# Designing a minibinder against holo-[acyl-carrier-protein] synthase

A phenylalanine ring stood out from a sheet of strands on bacterial holo-[acyl-carrier-protein] synthase, marking the site addressed by a helical minibinder of 65 residues. Every structure and binding outcome here came from computation rather than experiment.

Target sequence: MIYGIGTDIVQISRIDTAFKRWGGRFLRRVFTEAEIEYCNTKAQRVSHLALRFAAKEAFAKALGLGFRNGISFRQIEVVHTHNGSPALKLHSKSKDFCEKHGIERNFLSLSDDGDYAIAMVVLEA

Starting binder: MKFDLKKYDEETRKQVRELGESKLRKAVEDILLQIQGNPEAVKRVADFMRDNPEEYKKFIEAKKQ

The predicted pose of the binder on its target:
């Protein structure tokens, strides 16, 4: 049973602007340390950050809650499987909410083109 | 494994084709590949695309360049 579906489209230059304005404060508010470390190894750091931002937004939409009821950005971590594919690892209240509502699997897809990063999330109960 | 639109029913193919060359199409194709063993989930994704045109309006307009 599909619990929810969410998509998000993020302008990469918007993320670039936020990073240039607030630096590490922005990064630590939105991303986990593992995500920051991973993105810092990439030539196109900002694109990778934007993809992760879009993934977190898409997840929040798929839940139907947005960033309410204790759901926050750092609880929704983009990781990579052994095959290199992106996936979501949930922490804290986001993990607890999924367990409570029988959301047993999540599917994540990331895509980017030009100045846009796109994420789609499907939650399966 | 590779995405193959021919493996999906006509309604699903229609919804994917309507995304055109948008970046949302690539994301949708990847999701459909991940859930391909579950026909009910595939239908739900197709229904989502049909029922939520605002999610891709920006990129649909860009296709007309």
């Amino acid at each position: 049973m599909i619990y929810g579906i969410g998509t998000d489209i993020v302008q990469i230059s918007r993320i670039d602007t936020a990073f240039k304005r607030w630096g590490g404060r922005f990064l630590r508010r939105v991303f986990t340390e593992a995500e920051i470390e991973y993105c810092n190894t990439k030539a196109q750091r900002v694109s990778h950050l934007a993809l992760r931002f879009a993934a977190k937004e898409a997840f929040a939409k798929a839940l139907g809650l947005g960033f309410r009821n204790g759901i926050s950005f750092r609880q929704i971590e983009v990781v990579h499987t052994h095959n290199g594919s992106p996936a979501l690892k949930l922490h804290s209240k986001s993990k607890d909410f999924c367990e409570k509502h029988g959301i047993e699997r999540n599917f994540l897809s990331l895509s980017d083109d030009g100045d846009y990063a796109i994420a789609m999330v499907v939650l399966e109960a | 494994m590779k995405f193959d639109l021919k493996k999906y029913d006509e309604e699903t193919r229609k919804q994917v084709r309507e995304l055109g060359e948008s970046k949302l199409r690539k994301a949708v194709e990847d999701i459909l590949l991940q859930i391909q063993g579950n026909p009910e989930a595939v239908k739900r994704v197709a229904d989502f695309m049909r029922d939520n045109p605002e999610e891709y309006k920006k990129f649909i307009e860009a296709k007309k360049q």

In the starting model, the binder's second helix laid Ile31, Gln34 and Ile35 against that ring, the target's Phe107. Its third helix covered the target's Ile2, Ile5 and Thr7, and its fourth reached Ile9, Tyr116 and Ile118. This design was the first lead, and each candidate added binder mutations to whichever lead was current.

1. The first candidate combined V28F and F48Y, and was predicted to bind more weakly. In helix 2, Phe28 pressed on the target's Met120, which valine had only grazed. In helix 3, Tyr48 kept the packing on the target's Ile5 and Thr7 and added hydrogen bonds to Thr7. These extra contacts did not explain the loss, and the starting design stayed.

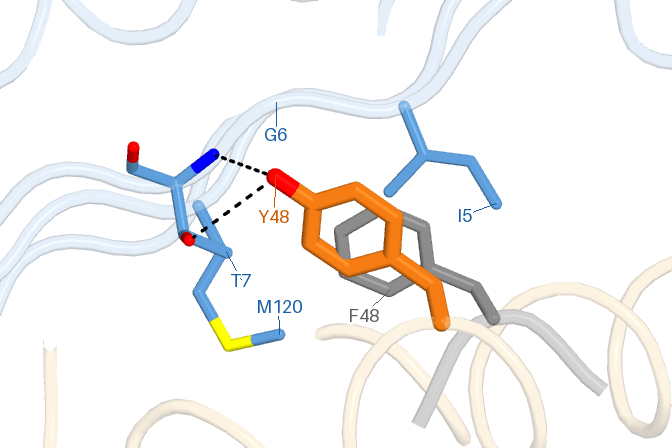
F48Y is shown near Ile5, Thr7 and Met120, with the old side chain gray, the new one orange and the target's residues blue. In every panel, a dashed line is a polar contact in that particular model; the description keeps to bonds found in a majority of the models.

2. Pairing V45A with F48Y gave a large predicted loss. Val45, in helix 3, had lightly brushed the target's Ile5, Met120 and Val122, and the mutant could not be placed reliably on the target. Alanine may have left a gap, although the tyrosine could also have contributed.

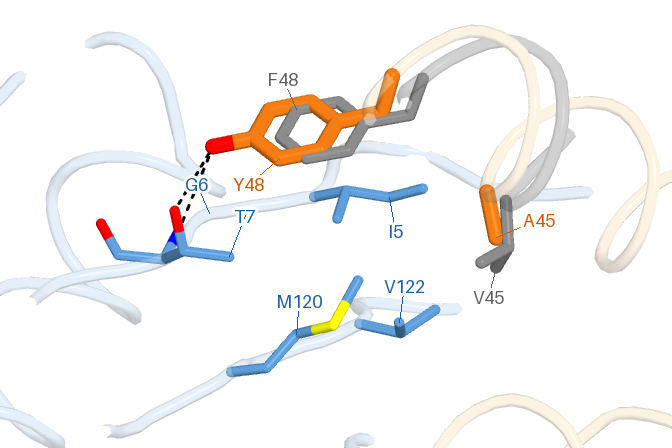
F48Y and V45A appear beside the target's Ile5, Thr7, Met120 and Val122.

3. With D30N and I31F, both in helix 2, predicted affinity decreased sharply. Asp30 had hydrogen-bonded to the target's Ser109, while Ile31 had nestled among its Phe107, Leu108, Ser109, Met120 and Val122. No dependable complex emerged. Perhaps a rigid ring fitted that space poorly, or asparagine was a weaker partner for the serine.

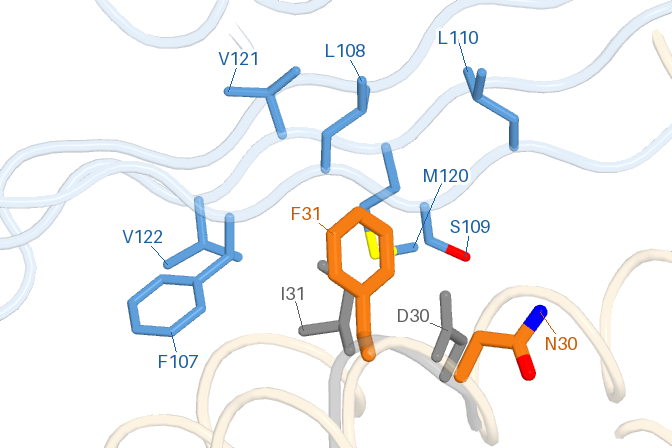
I31F and D30N are drawn with the target's Phe107, Ser109, Met120 and Val122.

4. K23Y with I31P was predicted to be strongly deleterious. Lys23, in helix 2, had rested against the target's acidic Asp112 and Asp113, and tyrosine removed its positive charge. Proline, which lacks a backbone amide hydrogen, may have distorted the same helix where it met the target's Phe107. The binding arrangement was too uncertain to check either idea.

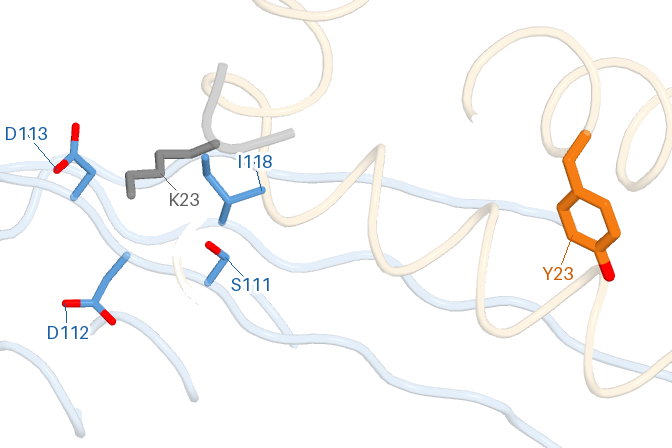
K23Y is laid onto the lead's pose beside the target's Ser111, Asp112 and Asp113.

5. The candidate carrying V28Q and V45I was predicted to bind far more weakly. Both valines had sat at the fringe of the target's Met120, and their replacements left no trustworthy model. A polar amide at 28 or extra bulk at 45 might have disturbed how helices 2 and 3 settled.

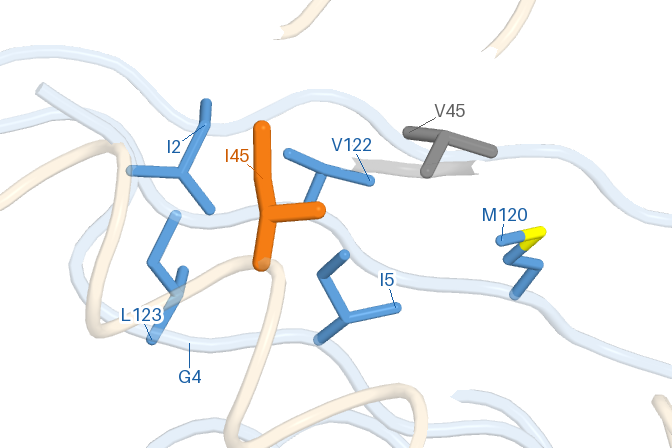
V45I is overlaid on the lead's pose near the target's Ile2, Ile5, Met120 and Val122.

6. F48H and F59W together brought a predicted gain. His48 kept the packing on the target's Ile5 but gave up Thr7. In helix 4, Trp59 retained phenylalanine's contacts with the target's Ile9, Tyr116 and Ile118 and also reached Asp113. The broader ring plausibly covered this patch better, though neither mutation was tested alone. Although the binder's Lys58 now approached the target's like-charged Lys61, this candidate became the current lead.

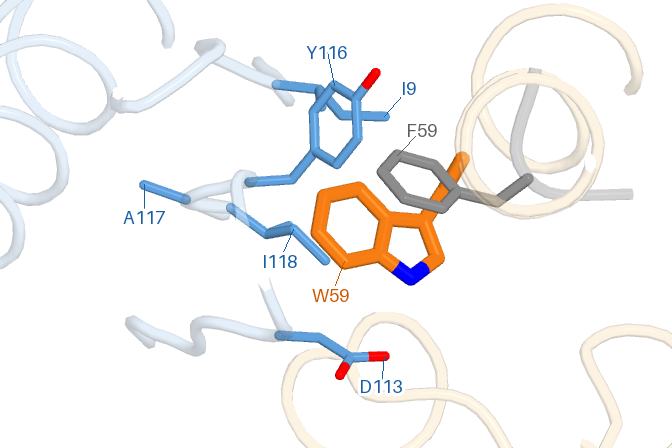
F59W is shown with the target's Ile9, Asp113, Tyr116 and Ile118.

7. Next came L24N and N38F, and a large predicted loss. Leu24, in helix 2, had leaned on the target's Ile118, and the loop residue Asn38 had hydrogen-bonded to its Glu124. The mutant found no convincing placement, possibly because a polar group now faced a hydrophobic partner and a hydrophobic ring faced an acid.

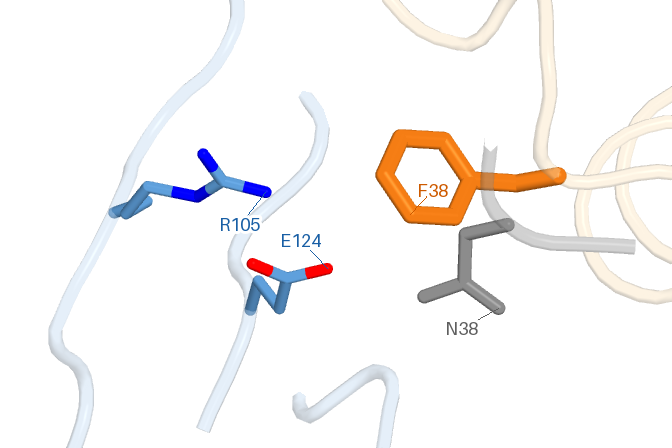
N38F is placed on the lead's pose next to the target's Arg105 and Glu124.

8. When A27V and A62L were introduced, predicted affinity increased. Ala27, in helix 2, had offered a backbone hydrogen bond to the target's Ser109, whereas valine packed against Ser109, Leu110, Ser111, Ile118 and Met120. In helix 4, Leu62 added the target's Ile9 to alanine's contact with Tyr116. The binder's Val28 eased off Met120, but the two larger side chains probably filled spare room. Both mutations joined the current lead, with their separate shares unknown.

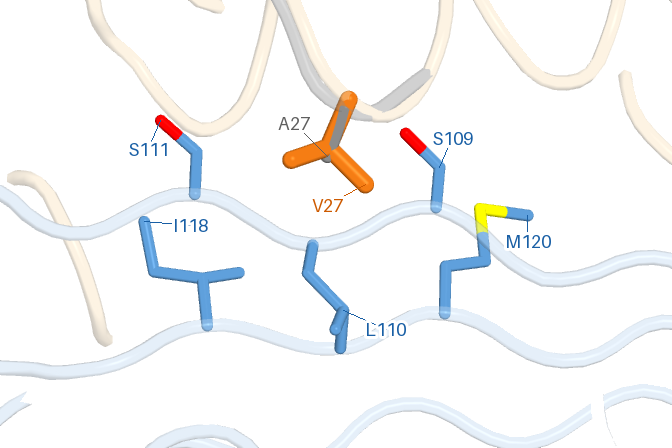
A27V appears among the target's Ser109, Leu110, Ser111, Ile118 and Met120.

9. I31S with L62D was predicted to bind much more weakly. Ser31 hydrogen-bonded to the target's Ser109, as did the binder's Gln34, but of isoleucine's broad packing only Met120 remained. Asp62 lost the target's Ile9 and scarcely reached Tyr116, and the binder's Lys58 also left Ile9. New hydrogen bonds apparently could not repay the lost hydrophobic contact.

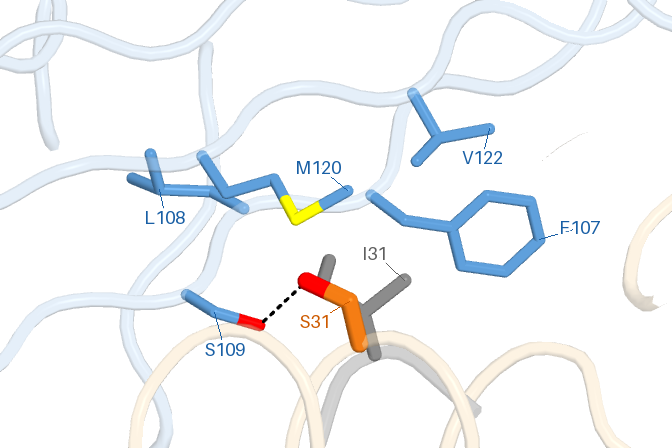
I31S is drawn against the target's Phe107, Ser109, Met120 and Val122.

10. A41Q and Y56H produced a steep predicted loss. In helix 3, Gln41 kept alanine's contact with the target's Ile2 and hydrogen-bonded to Glu124, but the binder's Asn38 lost its own bond to that glutamate. In helix 4, His56 gave up tyrosine's packing on the target's Thr7. The pair seemed merely to trade one hydrogen bond for another while shedding a contact.

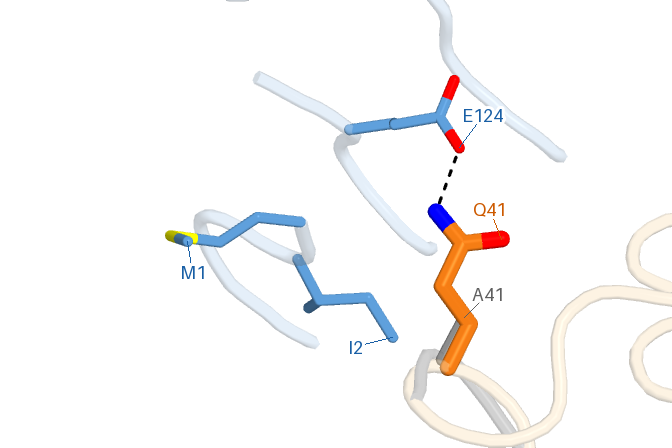
A41Q is shown beside the target's Met1, Ile2 and Glu124.

11. The single mutation E10P was predicted to be neutral. Position 10 lay in helix 1, where neither glutamate nor proline made lasting contact with the target, which probably explained the tolerance. The current lead kept its glutamate.

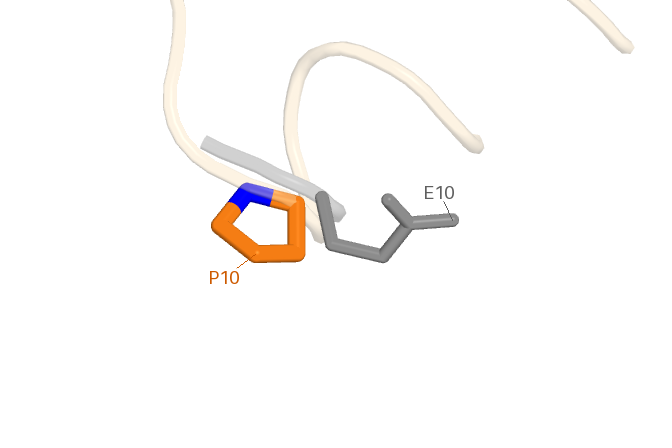
E10P is shown with no target residue close enough to draw.

12. With V27F and W59Y, predicted affinity decreased greatly. Phe27 kept valine's partners and added the target's Ala119, while Tyr59 touched the same residues as tryptophan. At the target's Thr7, hydrogen bonds from the binder's His48 and Tyr56 replaced the one from Glu55. The bulky ring at 27 may have shifted the binder, but the contacts gave no clear explanation.

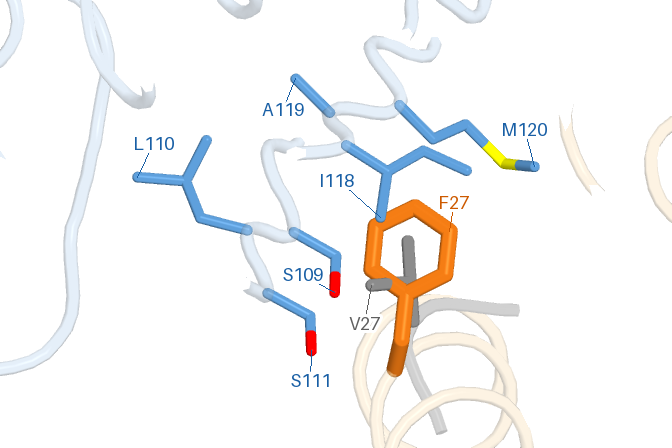
V27F appears with the target's Ser109, Ser111, Ile118, Ala119 and Met120.

13. The combination of V27Q and V28W was predicted to be highly deleterious. Val27 had fitted against the target's Ile118 and Met120, with Val28 just skimming the latter, and no reliable complex was obtained for the mutant. A long polar side chain beside a bulky indole may have been too much for this closely fitting stretch of helix 2.

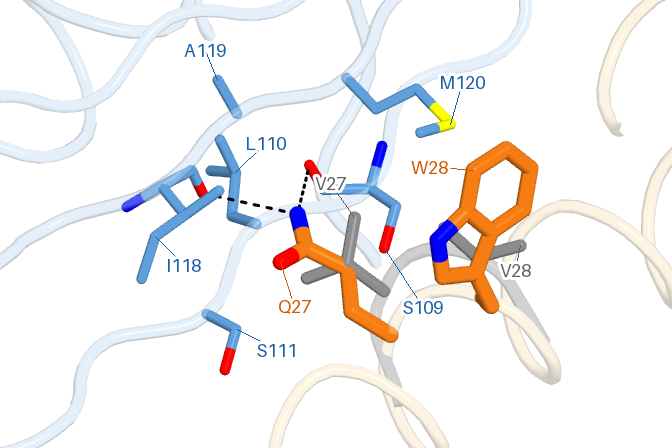
V27Q and V28W are drawn near the target's Ser109, Ser111, Ile118 and Met120.

14. D30Q and I31K led to a large predicted loss. They replaced the aspartate bonded to the target's Ser109 and the isoleucine seated among its Phe107, Met120 and Val122, leaving the binder's position uncertain. Burying a lysine charge in that hydrophobic patch was a likely cost, though glutamine's part could not be separated.

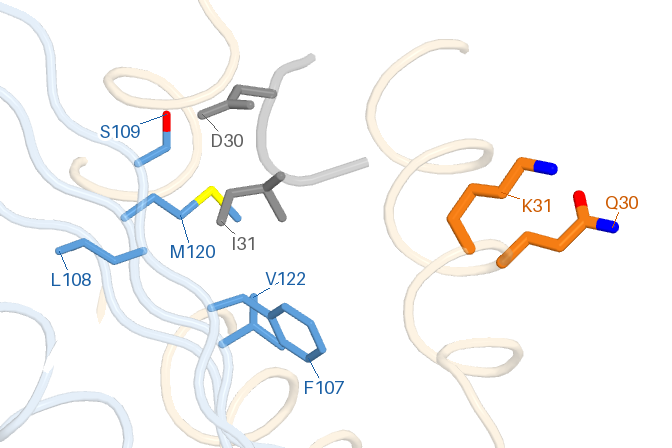
I31K and D30Q are laid onto the lead's pose by the target's Phe107, Ser109, Met120 and Val122.

15. With K63L alone, the binder was predicted to bind more tightly. Lys63, in helix 4, had formed a salt bridge with the target's Asp113. Leucine still touched Asp113 and also packed against Ile9, Tyr116 and Ile118, while the binder's Lys58 released Ile9 and its Trp59 released Ile118. Covering this hydrophobic patch seemed worth more than the ion pair, and the candidate became the current lead.

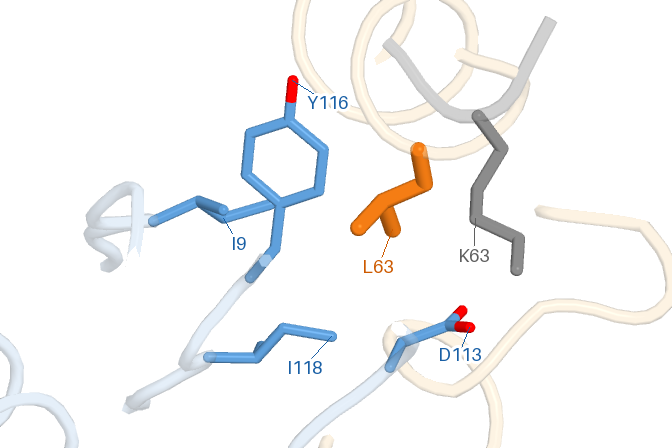
K63L is shown among the target's Ile9, Asp113, Tyr116 and Ile118.

16. After K23E and E55D, predicted affinity decreased steeply. Lys23 had hydrogen-bonded to the backbone of the target's Asp112, whereas glutamate bonded to Ser111 and brought a negative charge close to Asp113. In helix 4, the shorter Asp55 lost the hydrogen bond to the target's Thr7. The binder's Leu62 also slipped off Ile9, and its Leu63 off Asp113. Repulsion and reduced reach were both plausible causes.

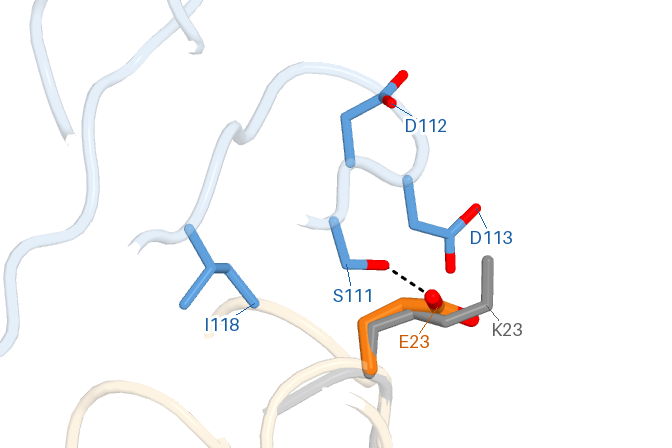
K23E appears beside the target's Ser111, Asp112 and Asp113.

17. I31M with E40W left predicted affinity about unchanged. Met31 preserved isoleucine's contacts and added the target's Val121, suggesting that a flexible hydrophobic chain could serve there. The binder's Val45 gained packing on Met120, while its Gln34 lost packing on Phe107. In helix 3, Glu40 had hardly touched the target's Met1, and tryptophan found no steady partner. Neither mutation was kept.

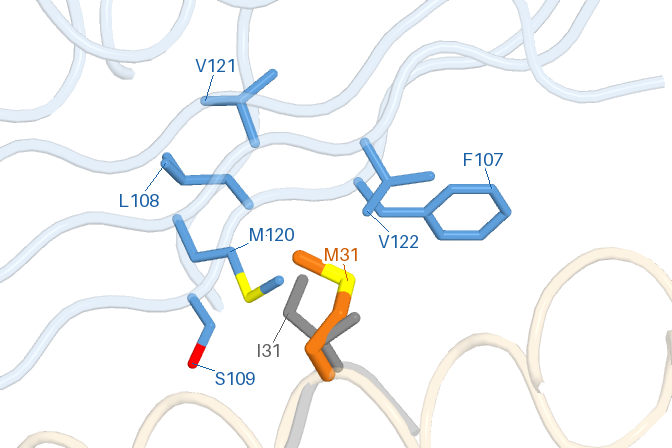
I31M is drawn with the target's Phe107, Met120, Val121 and Val122.

The best design overall was candidate 15, which carried A27V, F48H, F59W, A62L and K63L. It was predicted to bind far more tightly than the start, and its interface was modelled with confidence.

Final binder: MKFDLKKYDEETRKQVRELGESKLRKVVEDILLQIQGNPEAVKRVADHMRDNPEEYKKWIELLKQ

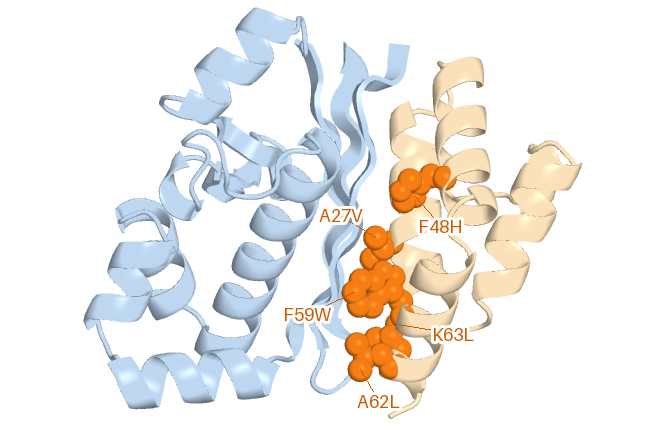
The whole final complex shows the target in pale blue and the binder in pale orange, with the side chains that differ from the start as orange spheres.

The predictions favored hydrophobic coverage of two patches on the target's sheet. On the binder's helix 2, that meant isoleucine or methionine at 31 against the target's Phe107, Met120 and Val122, and a compact valine at 27 against its Ile118 and Met120. On helix 4, it meant Trp59, Leu62 and Leu63 over the patch formed by the target's Ile9, Tyr116 and Ile118, with the binder's His48 on Ile5 nearby. Only Leu63 had its predicted benefit isolated.

Around those patches, the favored designs kept hydrogen bonds from the binder's Lys23, Asp30, Asn38 and Glu55 to the target's Asp112 backbone, Ser109, Glu124 and Thr7, respectively. The warnings all came from paired mutations, so they remained tentative. The predictions disfavored candidates with polar, charged, aromatic or proline residues at 31, long or bulky ones at 27 and 28, substitutions at 45, tyrosine at 48, or acids at 23 and 62. Extra hydrogen bonds did not ensure a predicted gain, and well-fitted hydrophobic side chains were the more dependable choice.